Engineer: The target is a TonB C-terminal domain-containing protein from Hymenobacter.

Its sequence is: MACAQQVFLPKVAPNANVGDIAFDPATDRADFKRCGEGQYDVPQYYQSKTAYAGGTQALRQLLVTPSLPRGTAALSGYVTVRFLVNCHGDTDRFRVTQIDADYRPAQFSPALVAELLRRTKALHGWQPGHFPGPGAHQGEALDCYCYLMFKIIHGRVVDILP

The starting minibinder is: MKTLETPDYILTLEPDDTDPNIVNVTVRDKKTGEEAKLKYEKIDGSWHKISASPESPELITRVRVIVLDFLEEVLD

Predicted structure:
């Protein structure tokens, strides 16, 4: 049976959720562009440091609210949304990973996962990353990967990491 | 040095000898024997991976949550 997931959950080829996130026309924006394509590799090891206005605290207040759908009470673990922030602060290439409390692949409530993804996509105000320290791109706004890890205890989101 | 074991992985977390904002992490996949050495740096209150050896995107992606969860829990 073909995957019955909504359009906002990406169609995943092998290795699509590791390293660089390849464009997927089924889920990604046609009008999103990386700034440094052909000039530099997108940083794989660095995130925009507190790039959202108000930092992690603001993200918790915006994303973790009582209106979130409740998941299955028996299920704890993490839902991670990983995405690209380009040098203009625009976002795309959203991918979701789900693991349980033993860090093994899991599947949380589709309604909860869909809402977490939707809220993450709707965020505006990401500041682009800047490559730290001396180097060829010092001071330039750069494309970078970002992620939010939603900690779930007994079906409820209780925190966002980092 | 802290050693953390999950069903599928063994991790060691060790603060860097020369920079207290850097932690060295070794990850071993118990099923495959695959191993990676990672460095994380605390920048503005958040932990960020700054290097991997060897680069192993699949292993690194699989253990990202584990590493960050334990860095927050163990190294406050």
């Amino acid at each position: 049976m073909a995957c019955a997931q909504q359009v906002f959950l990406p169609k995943v080829a092998p290795n699509a959720n590791v390293g660089d996130i390849a464009f997927d026309p089924a889920t990604d924006r046609a009008d999103f562009k990386r700034c440094g394509e052909g000039q530099y590799d997108v940083p794989q090891y660095y995130q925009s440091k507190t790039a959202y206005a108000g930092g992690t605290q603001a993200l918790r207040q915006l994303l973790v609210t009582p209106s979130l759908p409740r998941g299955t009470a028996a299920l704890s673990g993490y839902v991670t949304v990983r995405f690209l922030v380009n040098c203009h602060g625009d976002t795309d290439r959203f991918r979701v990973t789900q693991i349980d409390a033993d860090y093994r692949p899991a599947q949380f409530s589709p309604a909860l996962v869909a809402e977490l993804l939707r809220r993450t996509k709707a965020l505006h105000g990401w500041q682009p990353g800047h490559f730290p320290g001396p180097g060829a791109h010092q001071g330039e706004a750069l494309d970078c990967y970002c992620y939010l890890m939603f900690k779930i205890i007994h079906g409820r989101v209780v925190d966002i990491l980092p | 040095m802290k050693t953390l074991e999950t069903p599928d992985y063994i991790l060691t977390l060790e603060p860097d000898d020369t920079d207290p904002n850097i932690v060295n992490v070794t990850v071993r996949d118990k099923k495959t024997g695959e191993e990676a050495k990672l460095k994380y740096e605390k920048i503005d209150g958040s932990w960020h991976k700054i290097s991997a050896s060897p680069e192993s995107p699949e292993l690194i992606t699989r253990v990202r949550v584990i590493v960050l969860d334990f860095l927050e829990e163990v190294l406050d």

Analyst: Every structure and effect on binding here is a computed guess, presumably reasonable, rather than a measurement.

Engineer: With the starting binder as the reference, what comes of histidine in place of Arg64 and alanine in place of Ile66, both in its helix?

Analyst: Predicted binding is much stronger. Arg64 rests against the target's Tyr147, whereas His64 contacts and hydrogen bonds to both Tyr147 and Tyr45. Ala66 keeps isoleucine's contact with target Tyr103, and the binder shifts. A compact polar ring plausibly suits those tyrosines, though the two changes share the credit. This becomes the reference.

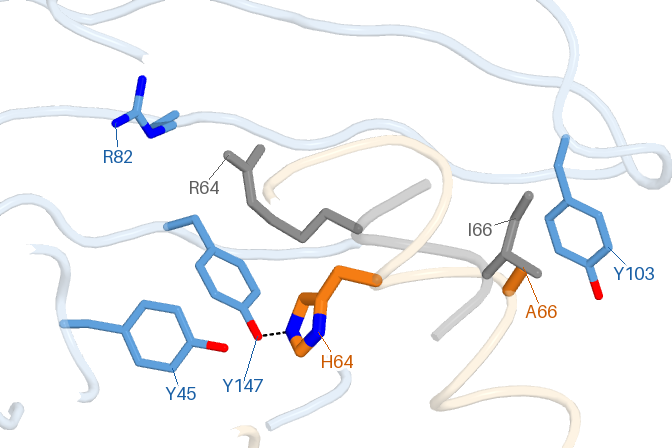
Histidine in place of Arg64 and alanine in place of Ile66 near target Tyr45, Tyr103 and Tyr147, with old side chains gray, new ones orange and target residues blue. These views use one predicted model apiece and draw its polar contacts as dashes; the description keeps to bonds found in a majority of the models.

Engineer: What about lysine in place of Leu4, leucine in place of Pro57 and phenylalanine in place of Thr61?

Analyst: Predicted binding is essentially unchanged. Lys4, on a strand, and Leu57, in the helix, only graze the target. Thr61 just brushes target Thr97, while the larger Phe61 lies against Asn17 and Tyr147. But the binder moves, losing hydrogen bonds to target Tyr46 and Tyr147, which may cancel any gain. The reference stays.

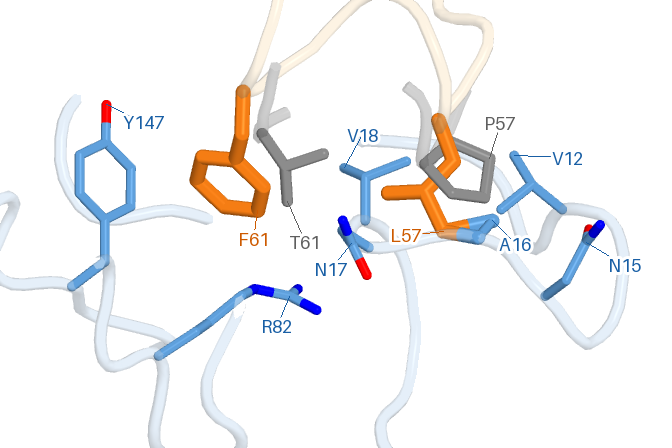
Phenylalanine in place of Thr61 and leucine in place of Pro57, with target Asn17, Val18 and Tyr147.

Engineer: And glutamine in place of both Glu58 and Leu68, along the helix?

Analyst: That is predicted to diminish binding greatly. Position 58 hardly reaches the target either way. Leu68 lightly touches target Tyr147, Met149 and Pro162, and glutamine retains only Pro162. The binder's Asp69 gains a salt bridge to target Lys151 but stops packing against Tyr103. A polar amide may suit this hydrophobic patch poorly.

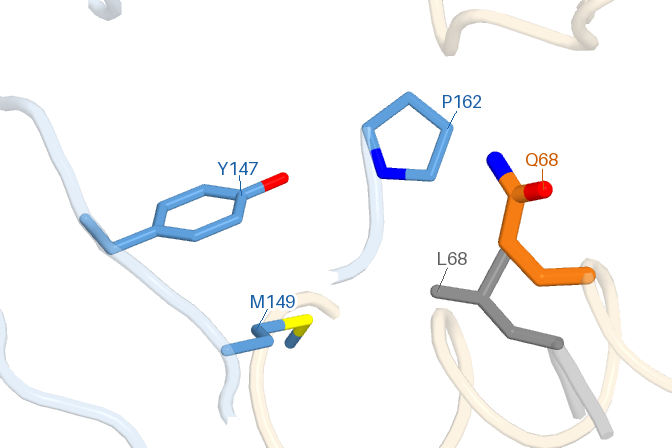
Glutamine in place of Leu68, beside target Tyr147, Met149 and Pro162.

Engineer: In the loops, how do isoleucine in place of Pro7 and aspartate in place of Glu55 fare?

Analyst: The modelled interface deteriorates. Ile7 meets target Asp102 and Arg104 just as proline does. Glu55, however, hydrogen bonds to target Tyr46, and aspartate, one carbon shorter, only skims it. Lost reach is the likelier cause.

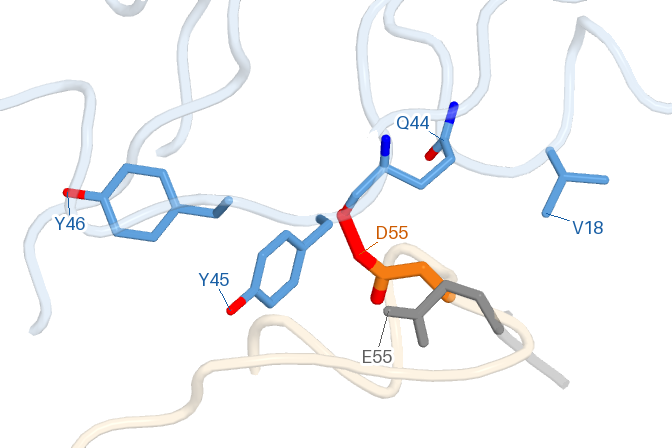
Aspartate in place of Glu55, near target Val18, Gln44 and Tyr46.

Engineer: Suppose the helix has phenylalanine in place of Thr61, isoleucine in place of Val67 and glutamine in place of Leu68?

Analyst: Predicted binding is weaker. Phe61 spreads over target Thr80, Arg82 and Thr97, position 67 stays out of contact, and Gln68 again loses touch with target Tyr147 and Met149. The ring's added contact apparently does not make up for the design's costs.

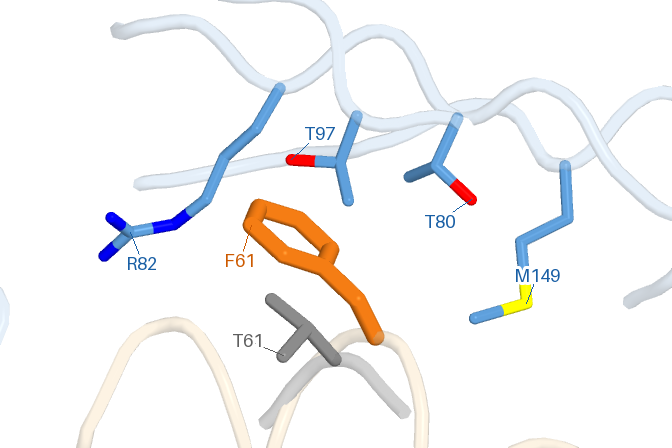
Phenylalanine in place of Thr61, with target Thr80, Arg82 and Thr97.

Engineer: What if phenylalanine in place of Thr61 comes with isoleucine in place of Lys49?

Analyst: This pair is also predicted to diminish binding. On its strand, Ile49 keeps lysine's contacts with target Tyr45 and Tyr46, while Phe61 reaches Thr80, Arg82 and Tyr147. The binder shifts, and its Asp69 no longer rests against target Tyr103. The bulky ring may be displacing the helix.

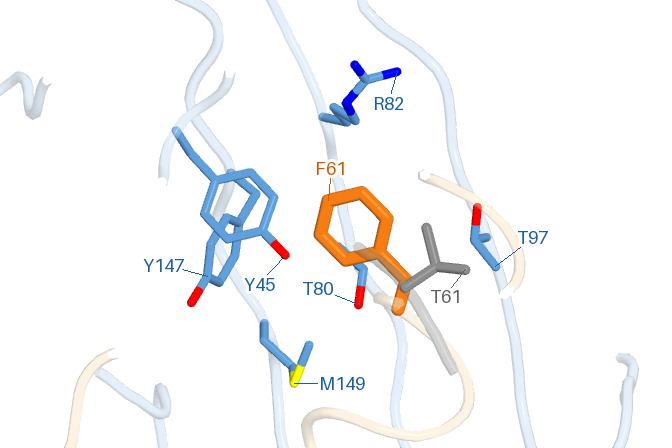
Phenylalanine in place of Thr61, among target Thr80, Arg82 and Tyr147.

Engineer: And isoleucine in place of Pro7 alongside phenylalanine in place of Thr61?

Analyst: The modelled interface deteriorates sharply. Ile7 preserves proline's contacts, but the binder moves and Phe61 lands on target Asn17. The ring finds different partners in each design, suggesting it has no settled pocket, though the contacts do not explain why this loss is so large.

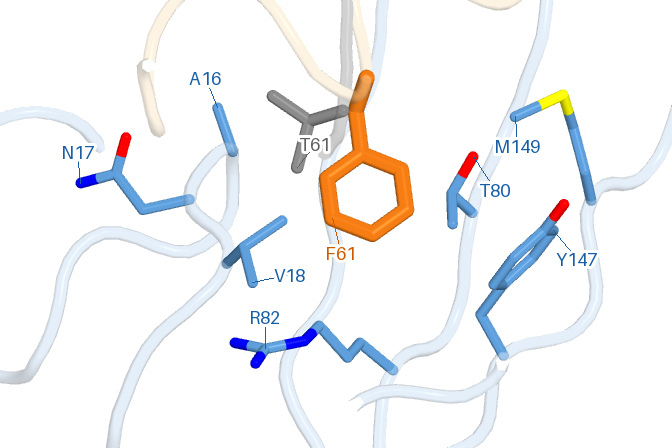
Phenylalanine in place of Thr61, with target Asn17, Val18 and Arg82.

Engineer: How about lysine in place of Pro15 and isoleucine in place of Leu68?

Analyst: Predicted binding stays about level, and the reference stands. The binder's position 15, on a strand, is off the interface. Ile68 gives up leucine's light contacts, so those seem dispensable. Any trouble with glutamine there may owe more to polarity than to lost contact.

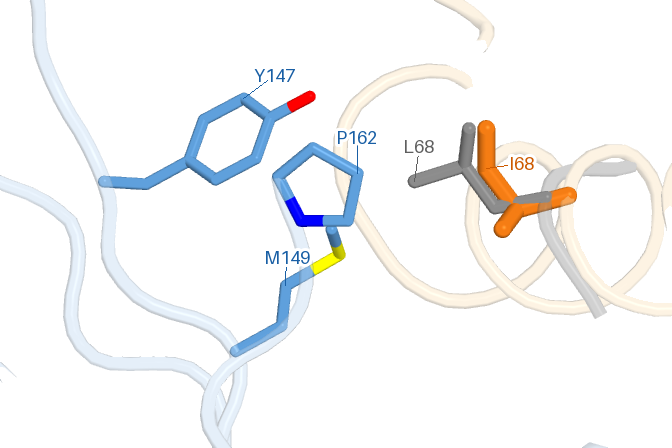
Isoleucine in place of Leu68, with target Tyr147, Met149 and Pro162.

Engineer: What happens with threonine in place of Arg62 and tyrosine in place of Phe70?

Analyst: Predicted binding is weaker. From the helix, Arg62 lies against target Ile99 and hydrogen bonds to the backbone of Tyr103. The short threonine merely contacts Tyr103, and Tyr70 loses phenylalanine's contact with that residue. The salt bridge from binder Asp8 to target Arg104 also disappears, so the hold on this target loop seems to loosen.

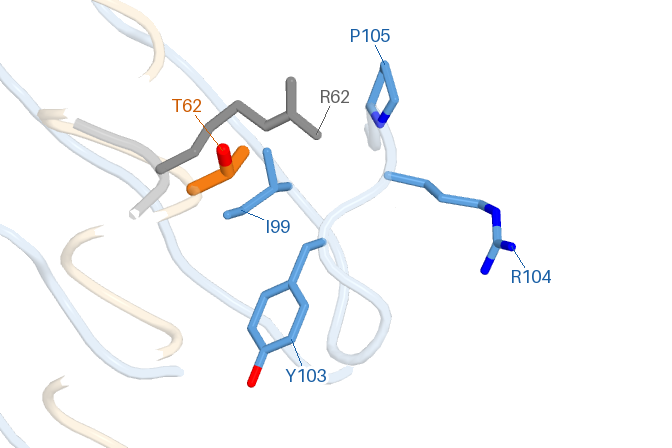
Threonine in place of Arg62, near target Ile99, Tyr103 and Arg104.

Engineer: And threonine in place of Val65 with glycine in place of Glu72?

Analyst: They are predicted to diminish binding substantially. The binder shifts, yet Thr65 retains valine's target partners, Tyr78, Ile99, Tyr103 and Met149, and position 72 has no lasting contact either way. The contacts leave this unexplained. Burying a hydroxyl could be costly, and glycine tends to destabilize helices.

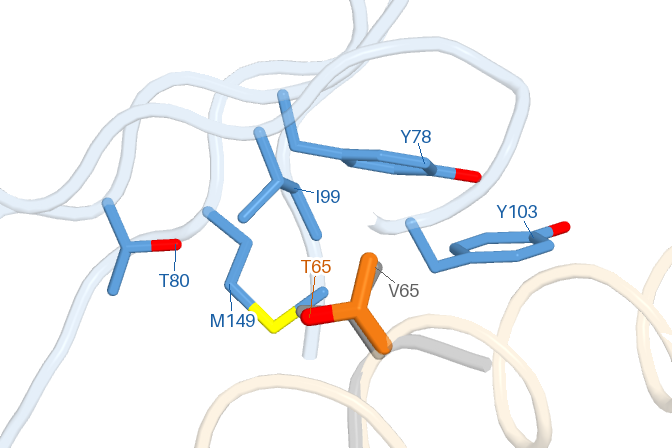
Threonine in place of Val65, among target Tyr78, Ile99, Tyr103 and Met149.

Engineer: What of tyrosine in place of His48 and methionine in place of Glu72?

Analyst: Predicted binding is far weaker. Met72 gains contact with target Leu161, but Tyr48, on a strand, loses histidine's faint touch on Pro162. As the binder moves, its Ser46 also leaves target Pro162, and its Asp69 trades packing against target Tyr103 for Tyr78. The rearrangement may cost more than methionine adds.

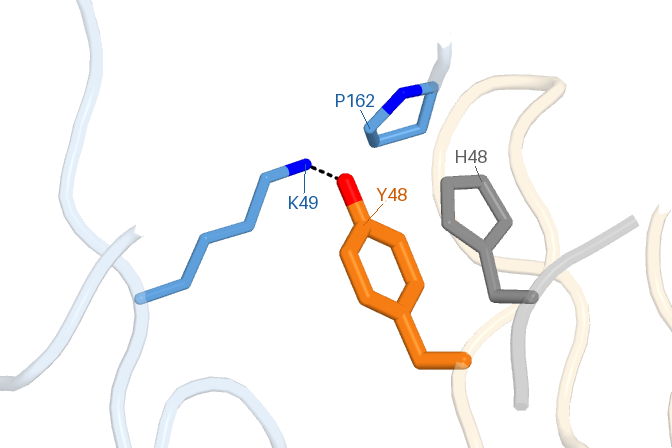
Tyrosine in place of His48, with the target's Lys49 and Pro162.

Engineer: How does a design do with isoleucine in place of Pro7, glutamine in place of Glu58 and proline in place of Val65?

Analyst: The modelled interface improves, making this the reference. Pro65 keeps target Tyr78, Tyr103 and Met149 while releasing Ile99. Ile7 holds the same partners, and Gln58 has none. The binder's His48, Pro57 and Thr61 settle against target Pro162, Gly19 and Thr97, respectively. Proline usually disrupts helices, but here it may adjust the fit. It is the only change not seen in weaker designs, although it is never tested alone.

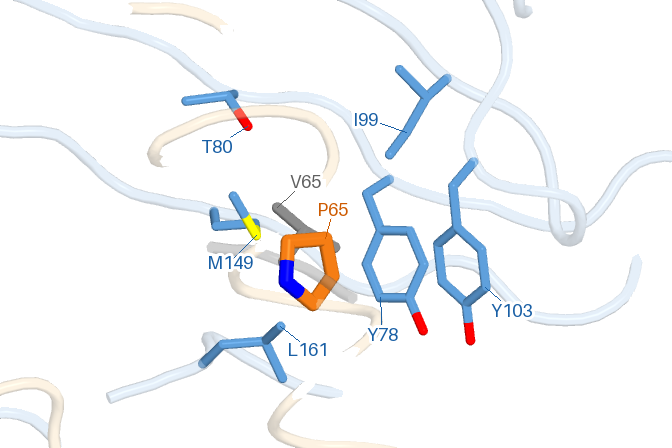
Proline in place of Val65, among target Tyr78, Tyr103 and Met149.

Engineer: From there, what about serine in place of Asp8, valine in place of Ile60 and tyrosine in place of Asp69?

Analyst: Predicted binding is much weaker, with no reliable placement of the binder. In the reference, Asp8 pairs with target Arg104, Ile60 leans on target Arg82, and Asp69 hydrogen bonds to target Tyr78 and Tyr103 while pairing with Lys151. Removing both carboxylates probably strips away important polar anchors.

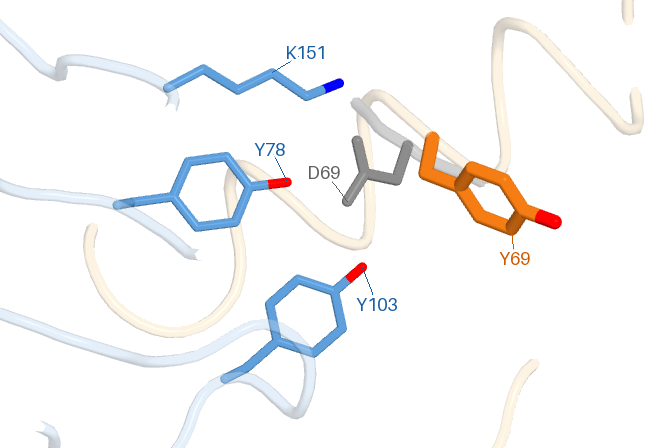
Tyrosine in place of Asp69, overlaid on the reference pose near target Tyr78, Tyr103 and Lys151.

Engineer: And methionine in place of Arg62 with leucine in place of Pro65?

Analyst: The modelled interface deteriorates severely, leaving the new contacts uncertain. Methionine's side chain cannot supply arginine's hydrogen bond to the backbone of target Tyr103. Leucine may also be too large for proline's niche between target Tyr78, Tyr103 and Met149.

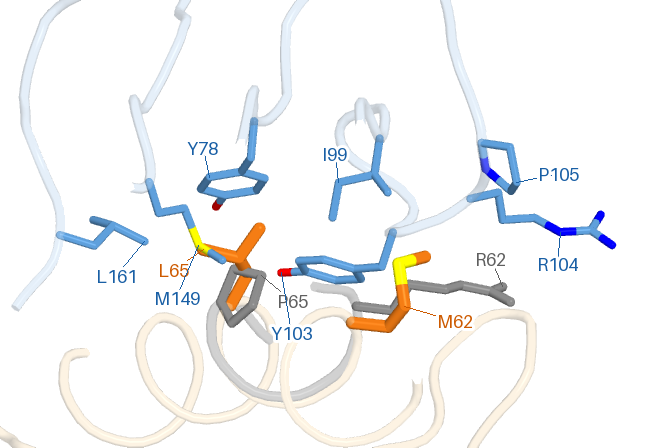
Leucine in place of Pro65 and methionine in place of Arg62, overlaid on the reference pose with target Tyr78, Tyr103 and Met149.

Engineer: What follows from leucine in place of Ile7, glutamate in place of Lys49 and isoleucine in place of Leu68?

Analyst: The combination is predicted to diminish binding markedly. Leu7 and Ile68 preserve the existing contacts. Glu49 leaves target Tyr46 and hydrogen bonds to Tyr45, with a backbone hydrogen bond to the target's own Lys49. The binder shifts, and its Arg62 loses the bond to target Tyr103, so the new bonds may come at the expense of a better overall fit.

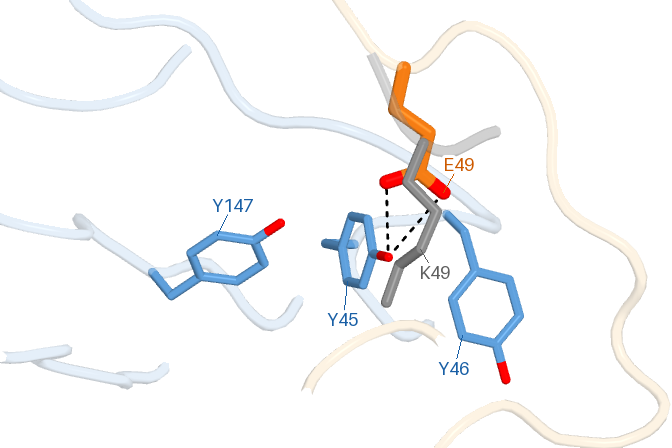
Glutamate in place of the binder's Lys49, beside target Tyr45 and Tyr46.

Engineer: How about tyrosine in place of Ile7 and tryptophan in place of Tyr9?

Analyst: These are predicted to boost binding, and the design becomes the reference. Tyr7 keeps target Arg104 but lets go of Asp102. On the adjoining strand, Trp9 reaches target Tyr103, where Tyr9 has no lasting contact, and binder Arg62 regains target Ile99. The larger indole plausibly helps enclose Tyr103, though either change could contribute.

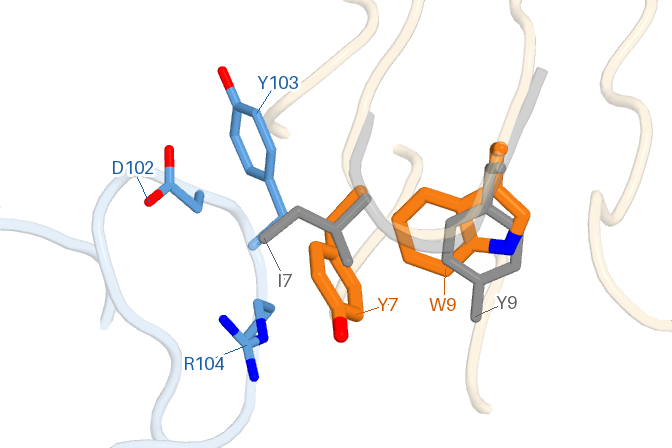
Tyrosine in place of Ile7 and tryptophan in place of Tyr9, with target Asp102, Tyr103 and Arg104.

Engineer: What do aspartate in place of Gly45 and isoleucine in place of Lys49 do?

Analyst: Predicted binding is weaker. The binder's loop position 45 stays clear of the target. Ile49 switches from target Tyr46 to Tyr45, and binder Ile60 leaves target Arg82 for Tyr45 too. Lysine's flexible chain may fit better than a branched one, or the loop may need glycine.

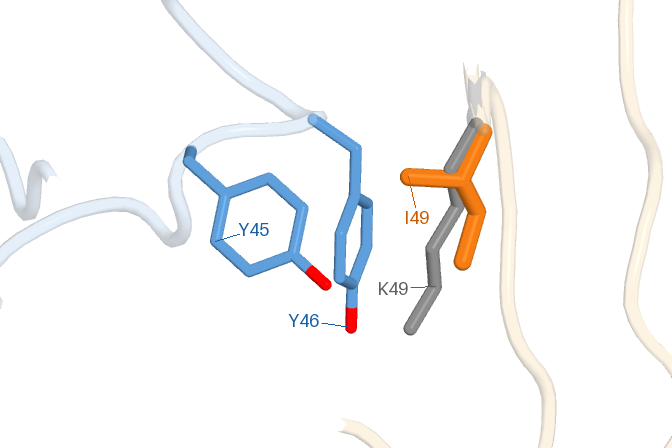
Isoleucine in place of the binder's Lys49, near target Tyr45 and Tyr46.

Engineer: And methionine in place of both Pro65 and Ala66?

Analyst: The modelled interface deteriorates greatly, and no dependable arrangement emerges. Both small residues sit against target Tyr103, with Pro65 also meeting target Tyr78 and Met149. Long side chains probably crowd this close approach.

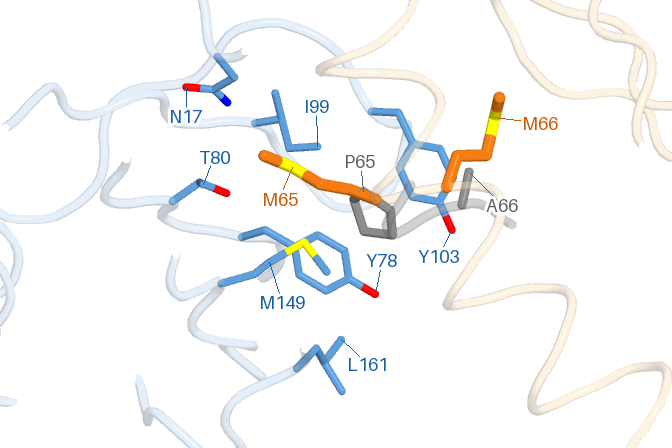
Methionine in place of Pro65 and Ala66, overlaid on the reference pose among target Tyr78, Tyr103 and Met149.

Engineer: What about leucine in place of Tyr7, valine in place of Glu55 and valine in place of Ala66?

Analyst: Predicted binding is far weaker, and the binder's position is uncertain. The changes remove the ring lying against target Arg104 and the hydrogen bond to Tyr46, and add a branched side chain beside Tyr103. Any of these could be responsible.

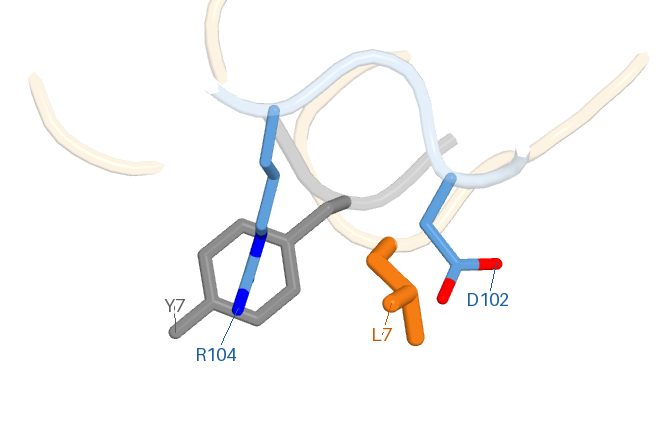
Leucine in place of Tyr7, overlaid on the reference pose beside target Asp102 and Arg104.

Engineer: Which design comes out best overall?

Analyst: The one carrying Tyr7, Trp9, Gln58, His64, Pro65 and Ala66. Its predicted binding is much stronger than the starting binder's, and its interface is modelled with confidence.

Its sequence is: MKTLETYDWILTLEPDDTDPNIVNVTVRDKKTGEEAKLKYEKIDGSWHKISASPESPQLITRVHPAVLDFLEEVLD

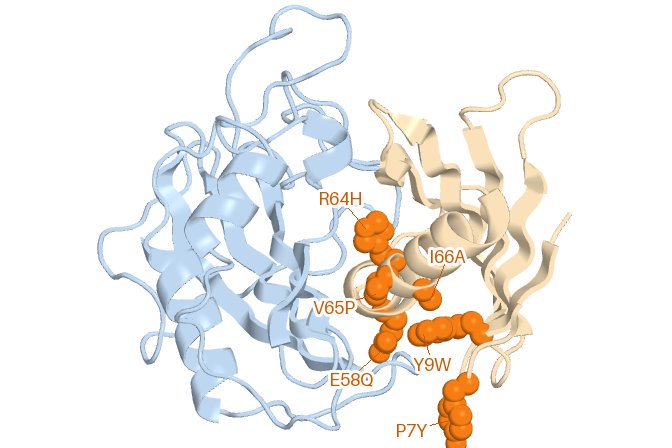
The whole final complex, with the target pale blue, the binder pale orange and side chains that differ from the start as orange spheres.

Engineer: So what does this target want from a binder?

Analyst: The changes come in groups, so individual preferences are inferences. The predictions favor a helix fitted closely against target Tyr78, Tyr103 and Met149, with compact, nonpolar residues at binder positions 65 and 66. Aromatic Tyr7 and Trp9 extend the binder's contact over target Arg104 and Tyr103.

Around that core, they favor polar side chains with suitable reach: Arg62 to the backbone of target Tyr103, His64 to target Tyr147, Glu55 to target Tyr46, and Asp69 to target Tyr78, Tyr103 and Lys151. They also favor keeping the binder's Lys49 and a hydrophobic residue at 68.

On the binder, the predictions argue against bulk at 65 or 66, polarity at 65 or 68, and shortening or removing the polar anchors. Phenylalanine at 61 adds contact, yet no design carrying it has stronger predicted binding.